The surface this antibody Fv covers on its target, a bacterial DUF507 domain-containing protein, is mostly helical, with loops at the N-terminus and between helices. Positive and negative charges crowd around a few hydrophobic side chains.

Target sequence: MRLSRGKINQLSKLVVDALVGDPGVRLEKDSNVVRLEVVRIITEEVKRDSMVDELVREKISSQKRDFPEGGREWEILYRQYYQEETEKHRPPRE

Starting Fv: VH: QVQLVQSGAEVKKPGASVKVSCKASGYTSIYYSIHWVRQAPGQGLEWMGRIYYEIGYAKYAPRLQDRVTMTRDTSTSTVYMELSSLRSEDTAVYYCARNGELIPTELAYWGQGTTVTVSS VL: DVVMTQSPLSLPVTLGQPASISCKSSQSLYRYGTGDKLNWFQQRPGQSPRRLIYEVSNRDSGVPDRFSGSGSGTDFTLKISRVEAEDVGVYYCMQSRQLPYTFGQGTRLEIK

All structures and outcomes here are computed predictions, and real binding may differ. Residues are numbered sequentially along each chain, without an antibody numbering scheme.

At the start, the heavy chain lies across target Lys47, Met51 and Leu55 and reaches the N-terminal region with CDR-H3, while the light chain meets target Arg2, Arg57 and the loop around Glu69. Each round edits the baseline, the best design so far, and is compared with it.

## Round 1

What does heavy-chain Ile55→Val do?

Result: Predicted binding is about the same. The shorter side chain keeps target His89 but lets go of target Leu55, and light-chain Arg97 loses its salt bridge to target Glu69. Both losses appear tolerable, and the starting design remains the baseline.

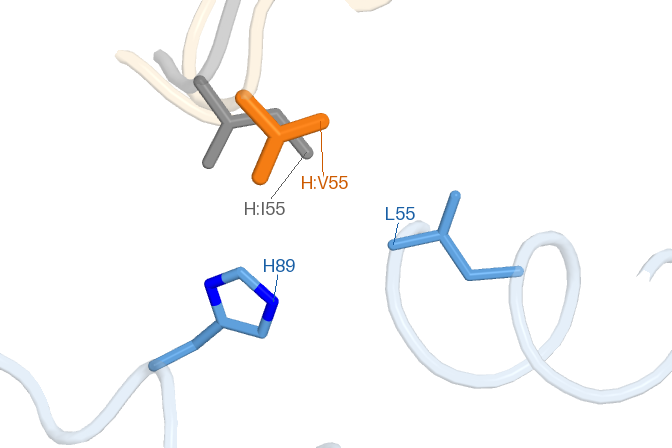
Heavy-chain Ile55→Val, with the old side chain gray, the new one orange, and target Leu55 and His89 blue. Each close-up shows one of several predicted models, with close polar atoms joined by dashes; only those that persist from model to model count as bonds in the text.

## Round 2

How does heavy-chain Ser29→Gln + light-chain Arg31→Asn + light-chain Tyr32→Asn fare?

Result: The design is predicted to bind far worse, and it cannot be placed reliably on the target. In the baseline, Ser29 rests on target Lys47, Arg31 pairs with target Glu69, and Tyr32 lies against target Glu69, Gly70 and Trp74 while hydrogen-bonding to Glu75. Losing that well-connected ring is a plausible cause, though no edit is isolated.

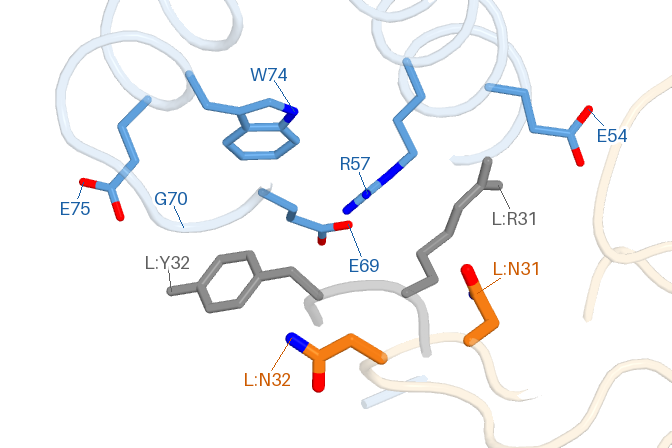
Light-chain Arg31→Asn + Tyr32→Asn, with target Arg57, Glu69, Trp74 and Glu75.

## Round 3

What follows from heavy-chain Glu54→Leu + heavy-chain Pro104→His + light-chain Arg97→Lys?

Result: This variant is predicted to bind worse. None of the new side chains holds a stable contact. Pro104's packing on target Ser50 goes, as do the salt bridges from light-chain Arg97 and Arg31 to target Glu69, so the cost may be shared.

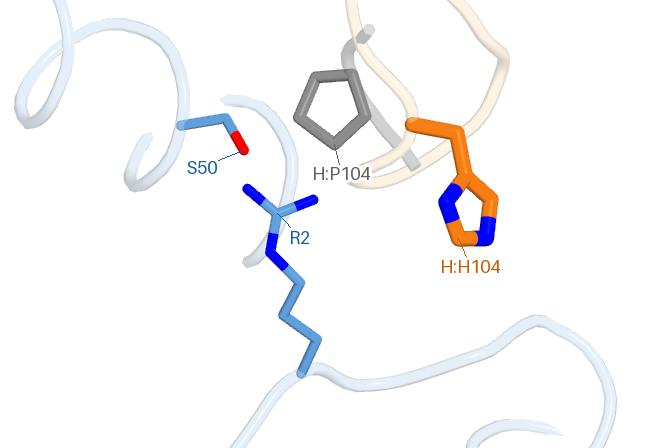
Heavy-chain Pro104→His, with target Arg2 and Ser50.

## Round 4

What about heavy-chain Glu54→Tyr?

Result: Modelled binding hardly moves. The glutamate grazes target Met51 and His89, and the tyrosine only His89, which suggests a peripheral position. Light-chain Arg31 loses its bridge to target Glu69 without evident cost. The edit is not kept.

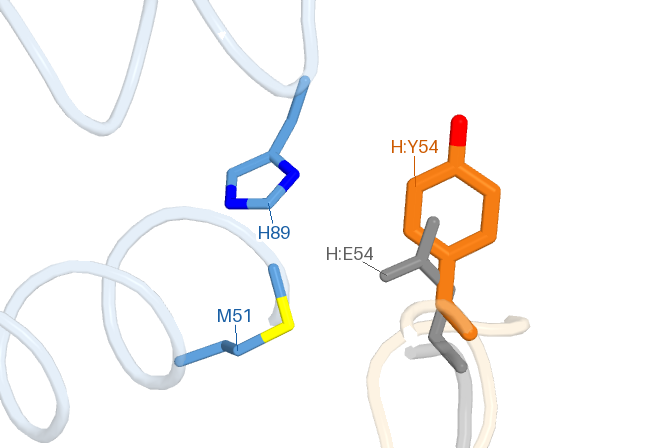
Heavy-chain Glu54→Tyr, with target Met51 and His89.

## Round 5

Where does heavy-chain Ser29→Leu + heavy-chain Ile103→Leu + light-chain Arg97→Gly lead?

Result: The combination is predicted to bind worse. The original residues meet target Lys47, Arg2 and Glu69, respectively. Glycine cannot replace arginine's charge pairing, but without a trustworthy model of this complex the cause stays open.

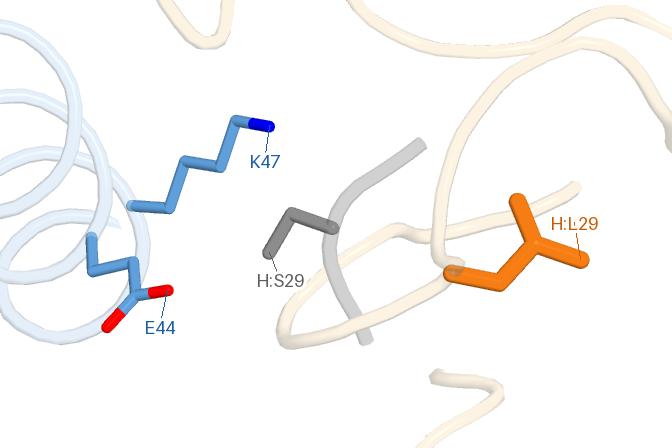
Heavy-chain Ser29→Leu, with target Glu44 and Lys47.

## Round 6

What does light-chain Arg97→Tyr do alone?

Result: The Fv is predicted to bind worse. A salt bridge to target Glu69 gives way to a glancing touch from a neutral ring. Arginine seems to suit this acidic spot, although the bridge cannot be the whole explanation, since round 1 loses it harmlessly.

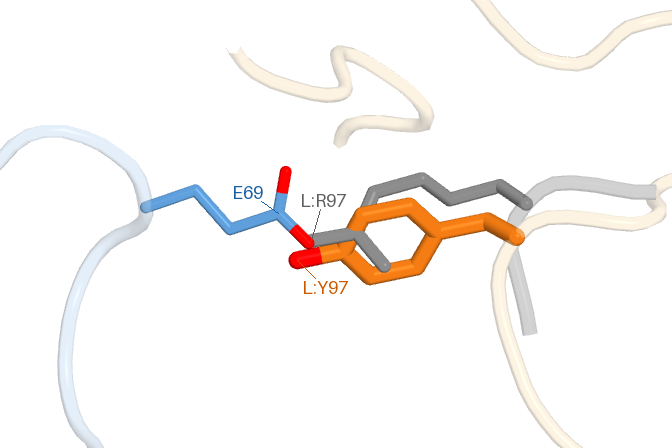
Light-chain Arg97→Tyr, with target Glu69.

## Round 7

How does heavy-chain Glu54→Gln compare?

Result: Expected binding is essentially unchanged, and the baseline stands. Glutamine gives up the charge and the faint contacts with target Met51 and His89, again suggesting that little depends on this side chain.

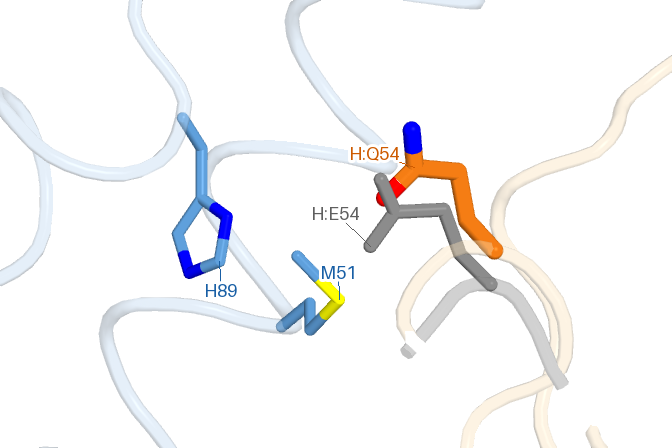
Heavy-chain Glu54→Gln, with target Met51 and His89.

## Round 8

What comes of heavy-chain Glu54→Tyr + Thr105→Asp + Ala108→Asp?

Result: This design is predicted to bind better and becomes the baseline. The old residues at most brush the target, and no new one engages it steadily. Elsewhere in the heavy chain, Tyr31 gains target Glu44, Ile55 gains target Met51, and the Gly100 backbone hydrogen-bonds to target Lys47. Heavy-chain Pro104 leaves target Ser50, and light-chain Arg31 loses its bridge to target Glu69.

Since Tyr54 alone is neutral, the aspartates may help by resettling CDR-H3, but neither is tested separately.

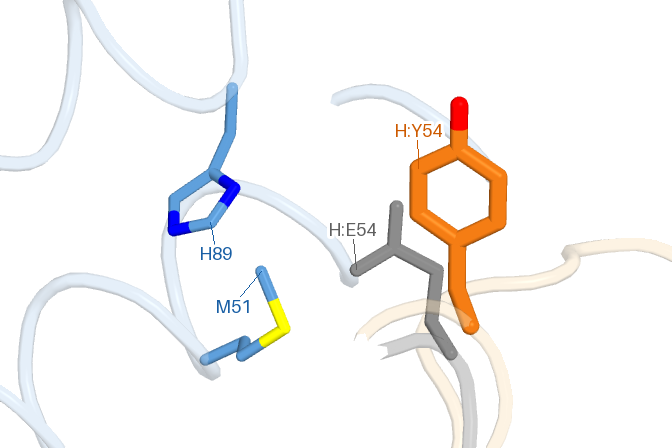
Heavy-chain Glu54→Tyr, with target Met51 and His89.

## Round 9

What happens with heavy-chain Tyr31→Arg + heavy-chain Tyr52→Trp + light-chain Glu55→Gly?

Result: The edited Fv is predicted to bind worse. Arg31 forms a salt bridge with target Glu44 but lacks tyrosine's packing on target Met51. Trp52 trades target Leu55 for target Glu54, and Gly55 forfeits the salt bridge to target Arg2. The lost hydrophobic packing and charge pair may together outweigh the gains.

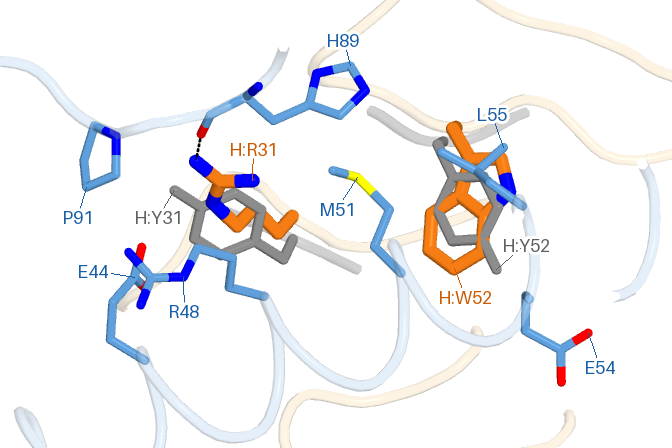
Heavy-chain Tyr31→Arg + Tyr52→Trp, with target Glu44, Met51, Glu54 and Leu55.

## Round 10

What is the effect of heavy-chain Glu101→Gly?

Result: Predicted binding stays level, so Glu101 remains. Its salt bridge to target Arg5 and packing on target Thr43 disappear, along with the heavy-chain Gly100 bond to target Lys47. New contacts may compensate: heavy-chain Ser29 hydrogen-bonds to target Glu44, and heavy-chain Ile55 reaches target Leu55.

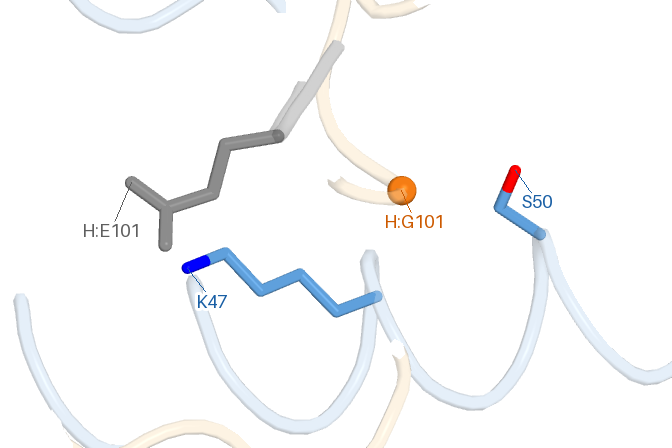
Heavy-chain Glu101→Gly, with target Lys47 and Ser50 and the old binder overlaid on the new pose.

## Round 11

How does heavy-chain Glu101→Asp + heavy-chain Pro104→Val + light-chain Thr34→Glu turn out?

Result: Computed binding is much the same, and nothing is carried forward. Asp101 preserves the salt bridge to target Arg5. Both other positions loosen their hold on target Arg2, and Glu34 approaches the like-charged target Asp53, with no clear net penalty.

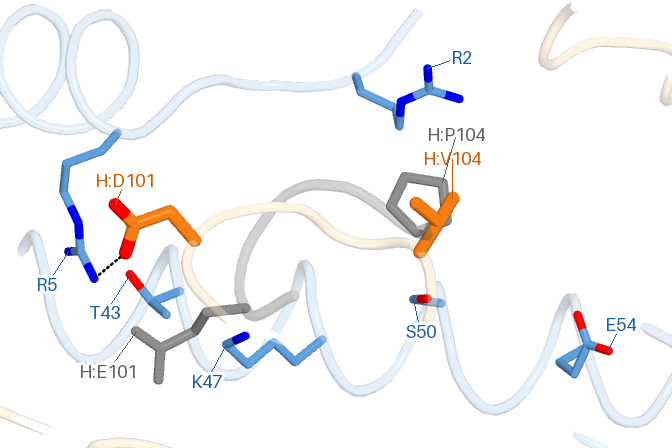
Heavy-chain Glu101→Asp + Pro104→Val, with target Arg2, Arg5 and Thr43.

## Round 12

What does heavy-chain Leu102→Gly do?

Result: The glycine variant is predicted to bind better and is the new baseline. Leucine sits against target Arg5, Ile8 and Val46, whereas glycine uses its backbone to hydrogen-bond with target Ser50 and the backbone of target Leu3. Shedding the side chain probably lets the loop bend and approach closely enough to form these bonds.

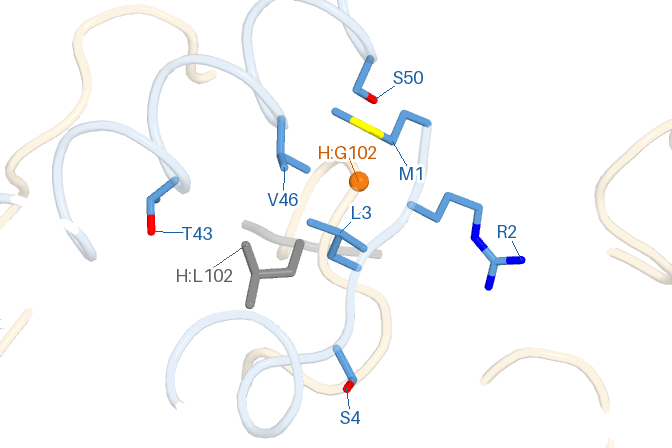
Heavy-chain Leu102→Gly, with target Leu3, Val46 and Ser50.

## Round 13

What about heavy-chain Ile55→Val + Gly100→Asp + Leu107→Pro?

Result: With these edits, the design is predicted to bind worse. Val55 retains target Met51 and His89, Asp100 exchanges a backbone hydrogen bond to target Lys47 for a salt bridge, and position 107 has no stable contact before or after. The contacts do not explain the decline.

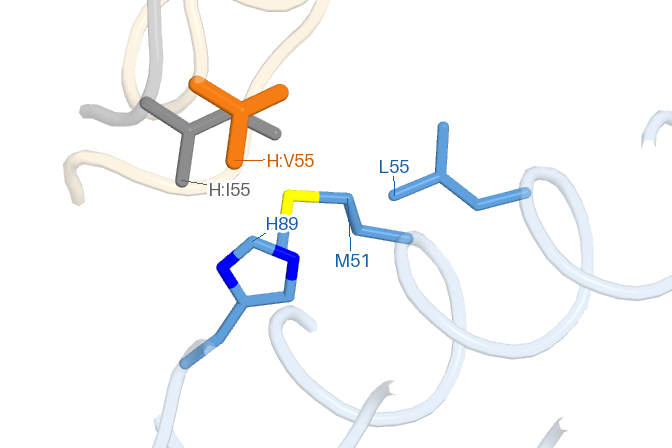
Heavy-chain Ile55→Val, with target Met51, Leu55 and His89.

## Round 14

How does heavy-chain Glu101→Trp fare?

Result: It is predicted to bind worse. In this baseline Glu101 only skims target Val46, Lys47 and Ser50, and tryptophan skims just Ser50. Neighbouring heavy-chain Gly100 loses its hydrogen bond to target Lys47, so the harm may come through loop shape.

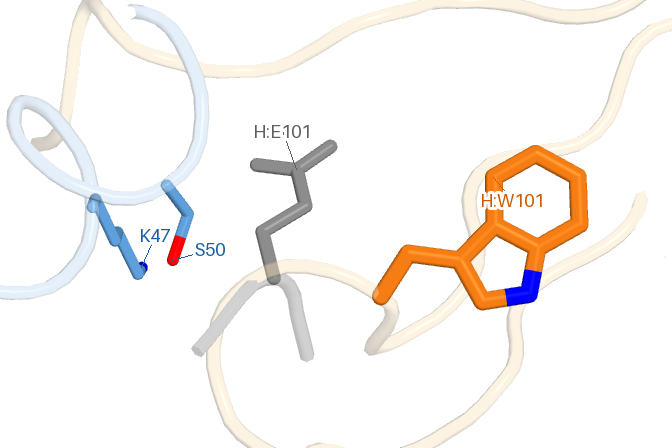
Heavy-chain Glu101→Trp, with target Lys47 and Ser50.

## Round 15

What does heavy-chain Glu101→Gly do on the present baseline?

Result: This time the variant is predicted to bind worse. Glycine merely brushes target Lys47, and the heavy-chain Gly100 bond to that lysine breaks. Round 10 tolerates the same edit and the same loss, so context matters. With Gly102 present, three consecutive glycines may leave the loop too flexible.

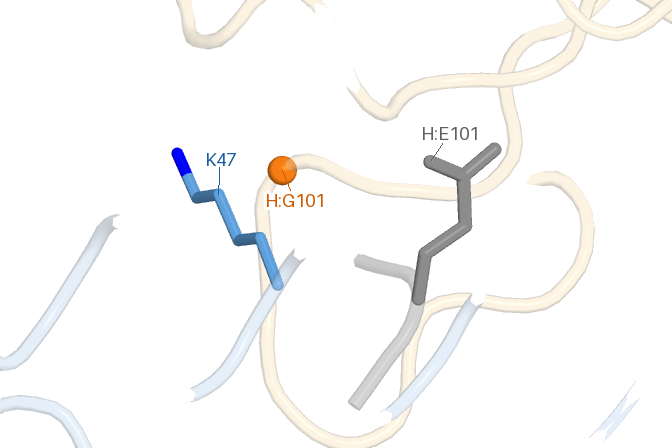
Heavy-chain Glu101→Gly, with target Lys47 and the old binder overlaid on the new pose.

## Round 16

Where does heavy-chain Gly100→Asp + heavy-chain Leu107→Pro + light-chain Thr34→Glu lead?

Result: Predicted binding roughly matches the baseline, which stays. Asp100 again swaps the backbone bond for a salt bridge to target Lys47, and Glu34 keeps contact with target Arg2 while nearing target Asp53. Heavy-chain Arg50 gains a bridge to target Glu54 and heavy-chain Ile55 meets target Leu55, which may offset any repulsion.

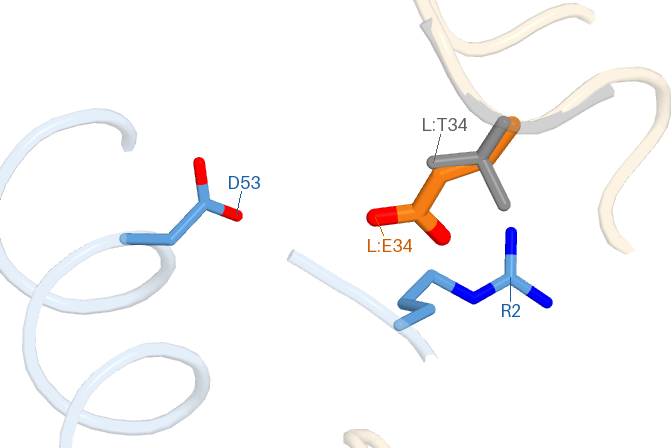
Light-chain Thr34→Glu, with target Arg2 and Asp53.

## Round 17

What follows from heavy-chain Tyr52→Phe + Gly100→Asp + Glu106→Asp?

Result: The design is predicted to bind worse. Phe52 still covers target Met51 and Leu55, but target Lys47 loses both its hydrogen bond from Gly100 and its salt bridge from Glu106. Asp100 hardly reaches it and Asp106 may be too short, making the loosened grip on this lysine a likely cause.

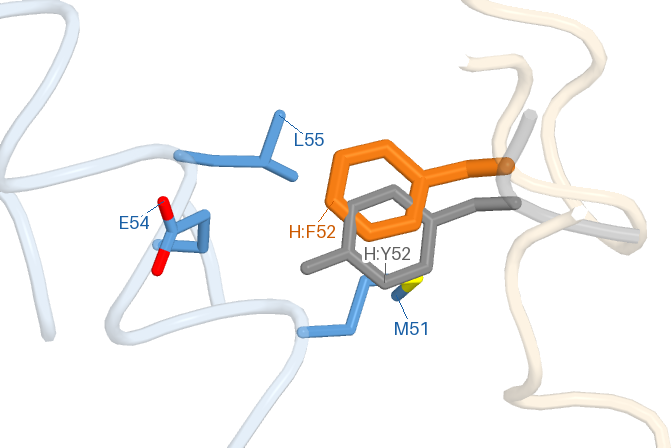
Heavy-chain Tyr52→Phe, with target Met51, Glu54 and Leu55.

## Round 18

What is the effect of heavy-chain Tyr32→Asp?

Result: This Fv is predicted to bind worse. Tyrosine has no lasting target contact, while aspartate forms a salt bridge with target Lys47. However, heavy-chain Tyr31 loses target Glu44 and heavy-chain Ile55 loses target Met51, suggesting that the ring supports the surrounding loops.

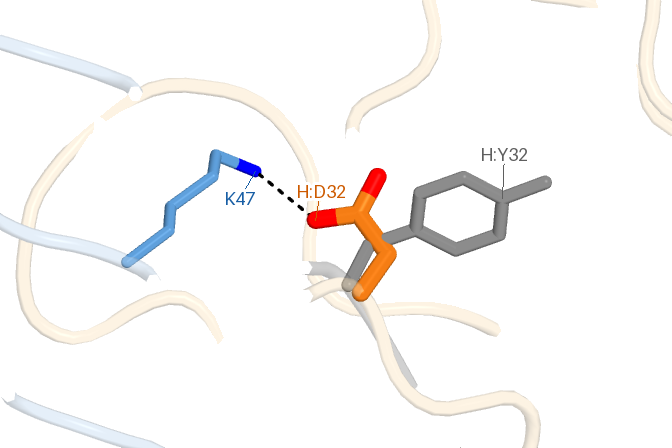
Heavy-chain Tyr32→Asp, with target Lys47.

## What the predictions favor

The best design comes from round 12 and carries heavy-chain Glu54→Tyr + Leu102→Gly + Thr105→Asp + Ala108→Asp. It is predicted to bind far better than the start, with moderate confidence in the modelled interface.

Final Fv: VH: QVQLVQSGAEVKKPGASVKVSCKASGYTSIYYSIHWVRQAPGQGLEWMGRIYYYIGYAKYAPRLQDRVTMTRDTSTSTVYMELSSLRSEDTAVYYCARNGEGIPDELDYWGQGTTVTVSS VL: DVVMTQSPLSLPVTLGQPASISCKSSQSLYRYGTGDKLNWFQQRPGQSPRRLIYEVSNRDSGVPDRFSGSGSGTDFTLKISRVEAEDVGVYYCMQSRQLPYTFGQGTRLEIK

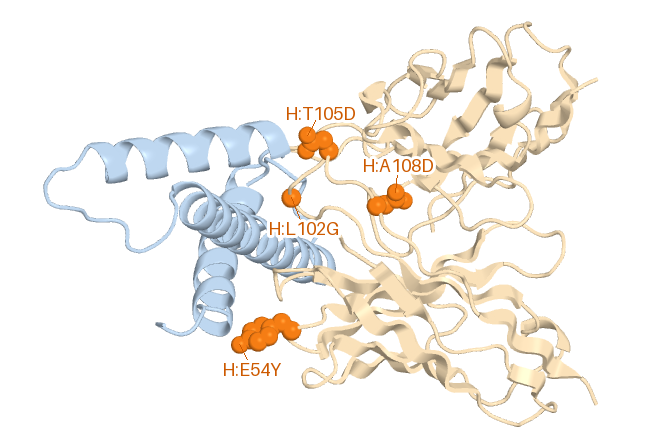
The final complex, with the target pale blue, the binder pale orange and the side chains that differ from the start as orange spheres.

Along the target's helical face, the predictions favor aromatic and hydrophobic side chains at heavy-chain Tyr31, Tyr52, Ile55 and Tyr57, which together cover target Met51 and Leu55. Light-chain Tyr32 supplies a ring and hydrogen bonds around target Glu69.

In CDR-H3, they favor close backbone contact, with Gly102 bonding to target Leu3 and Ser50, and Gly100 to target Lys47. Heavy-chain Ile103 and Asp105 lie against target Ser4 and Arg5. Opposite charges complete the interface: heavy-chain Glu106 and Arg50 pair with target Lys47 and Glu58, and light-chain Glu55 and Arg97 with target Arg2 and Glu69.

Heavy-chain position 54 accepts glutamate, glutamine or tyrosine. The predictions discourage replacing light-chain Arg97, changing light-chain Arg31 and Tyr32 together, or putting glycine or tryptophan at heavy-chain 101 once Gly102 is present. They also give no reason to add an aspartate opposite target Lys47, since no design that gains such a salt bridge is predicted to bind better.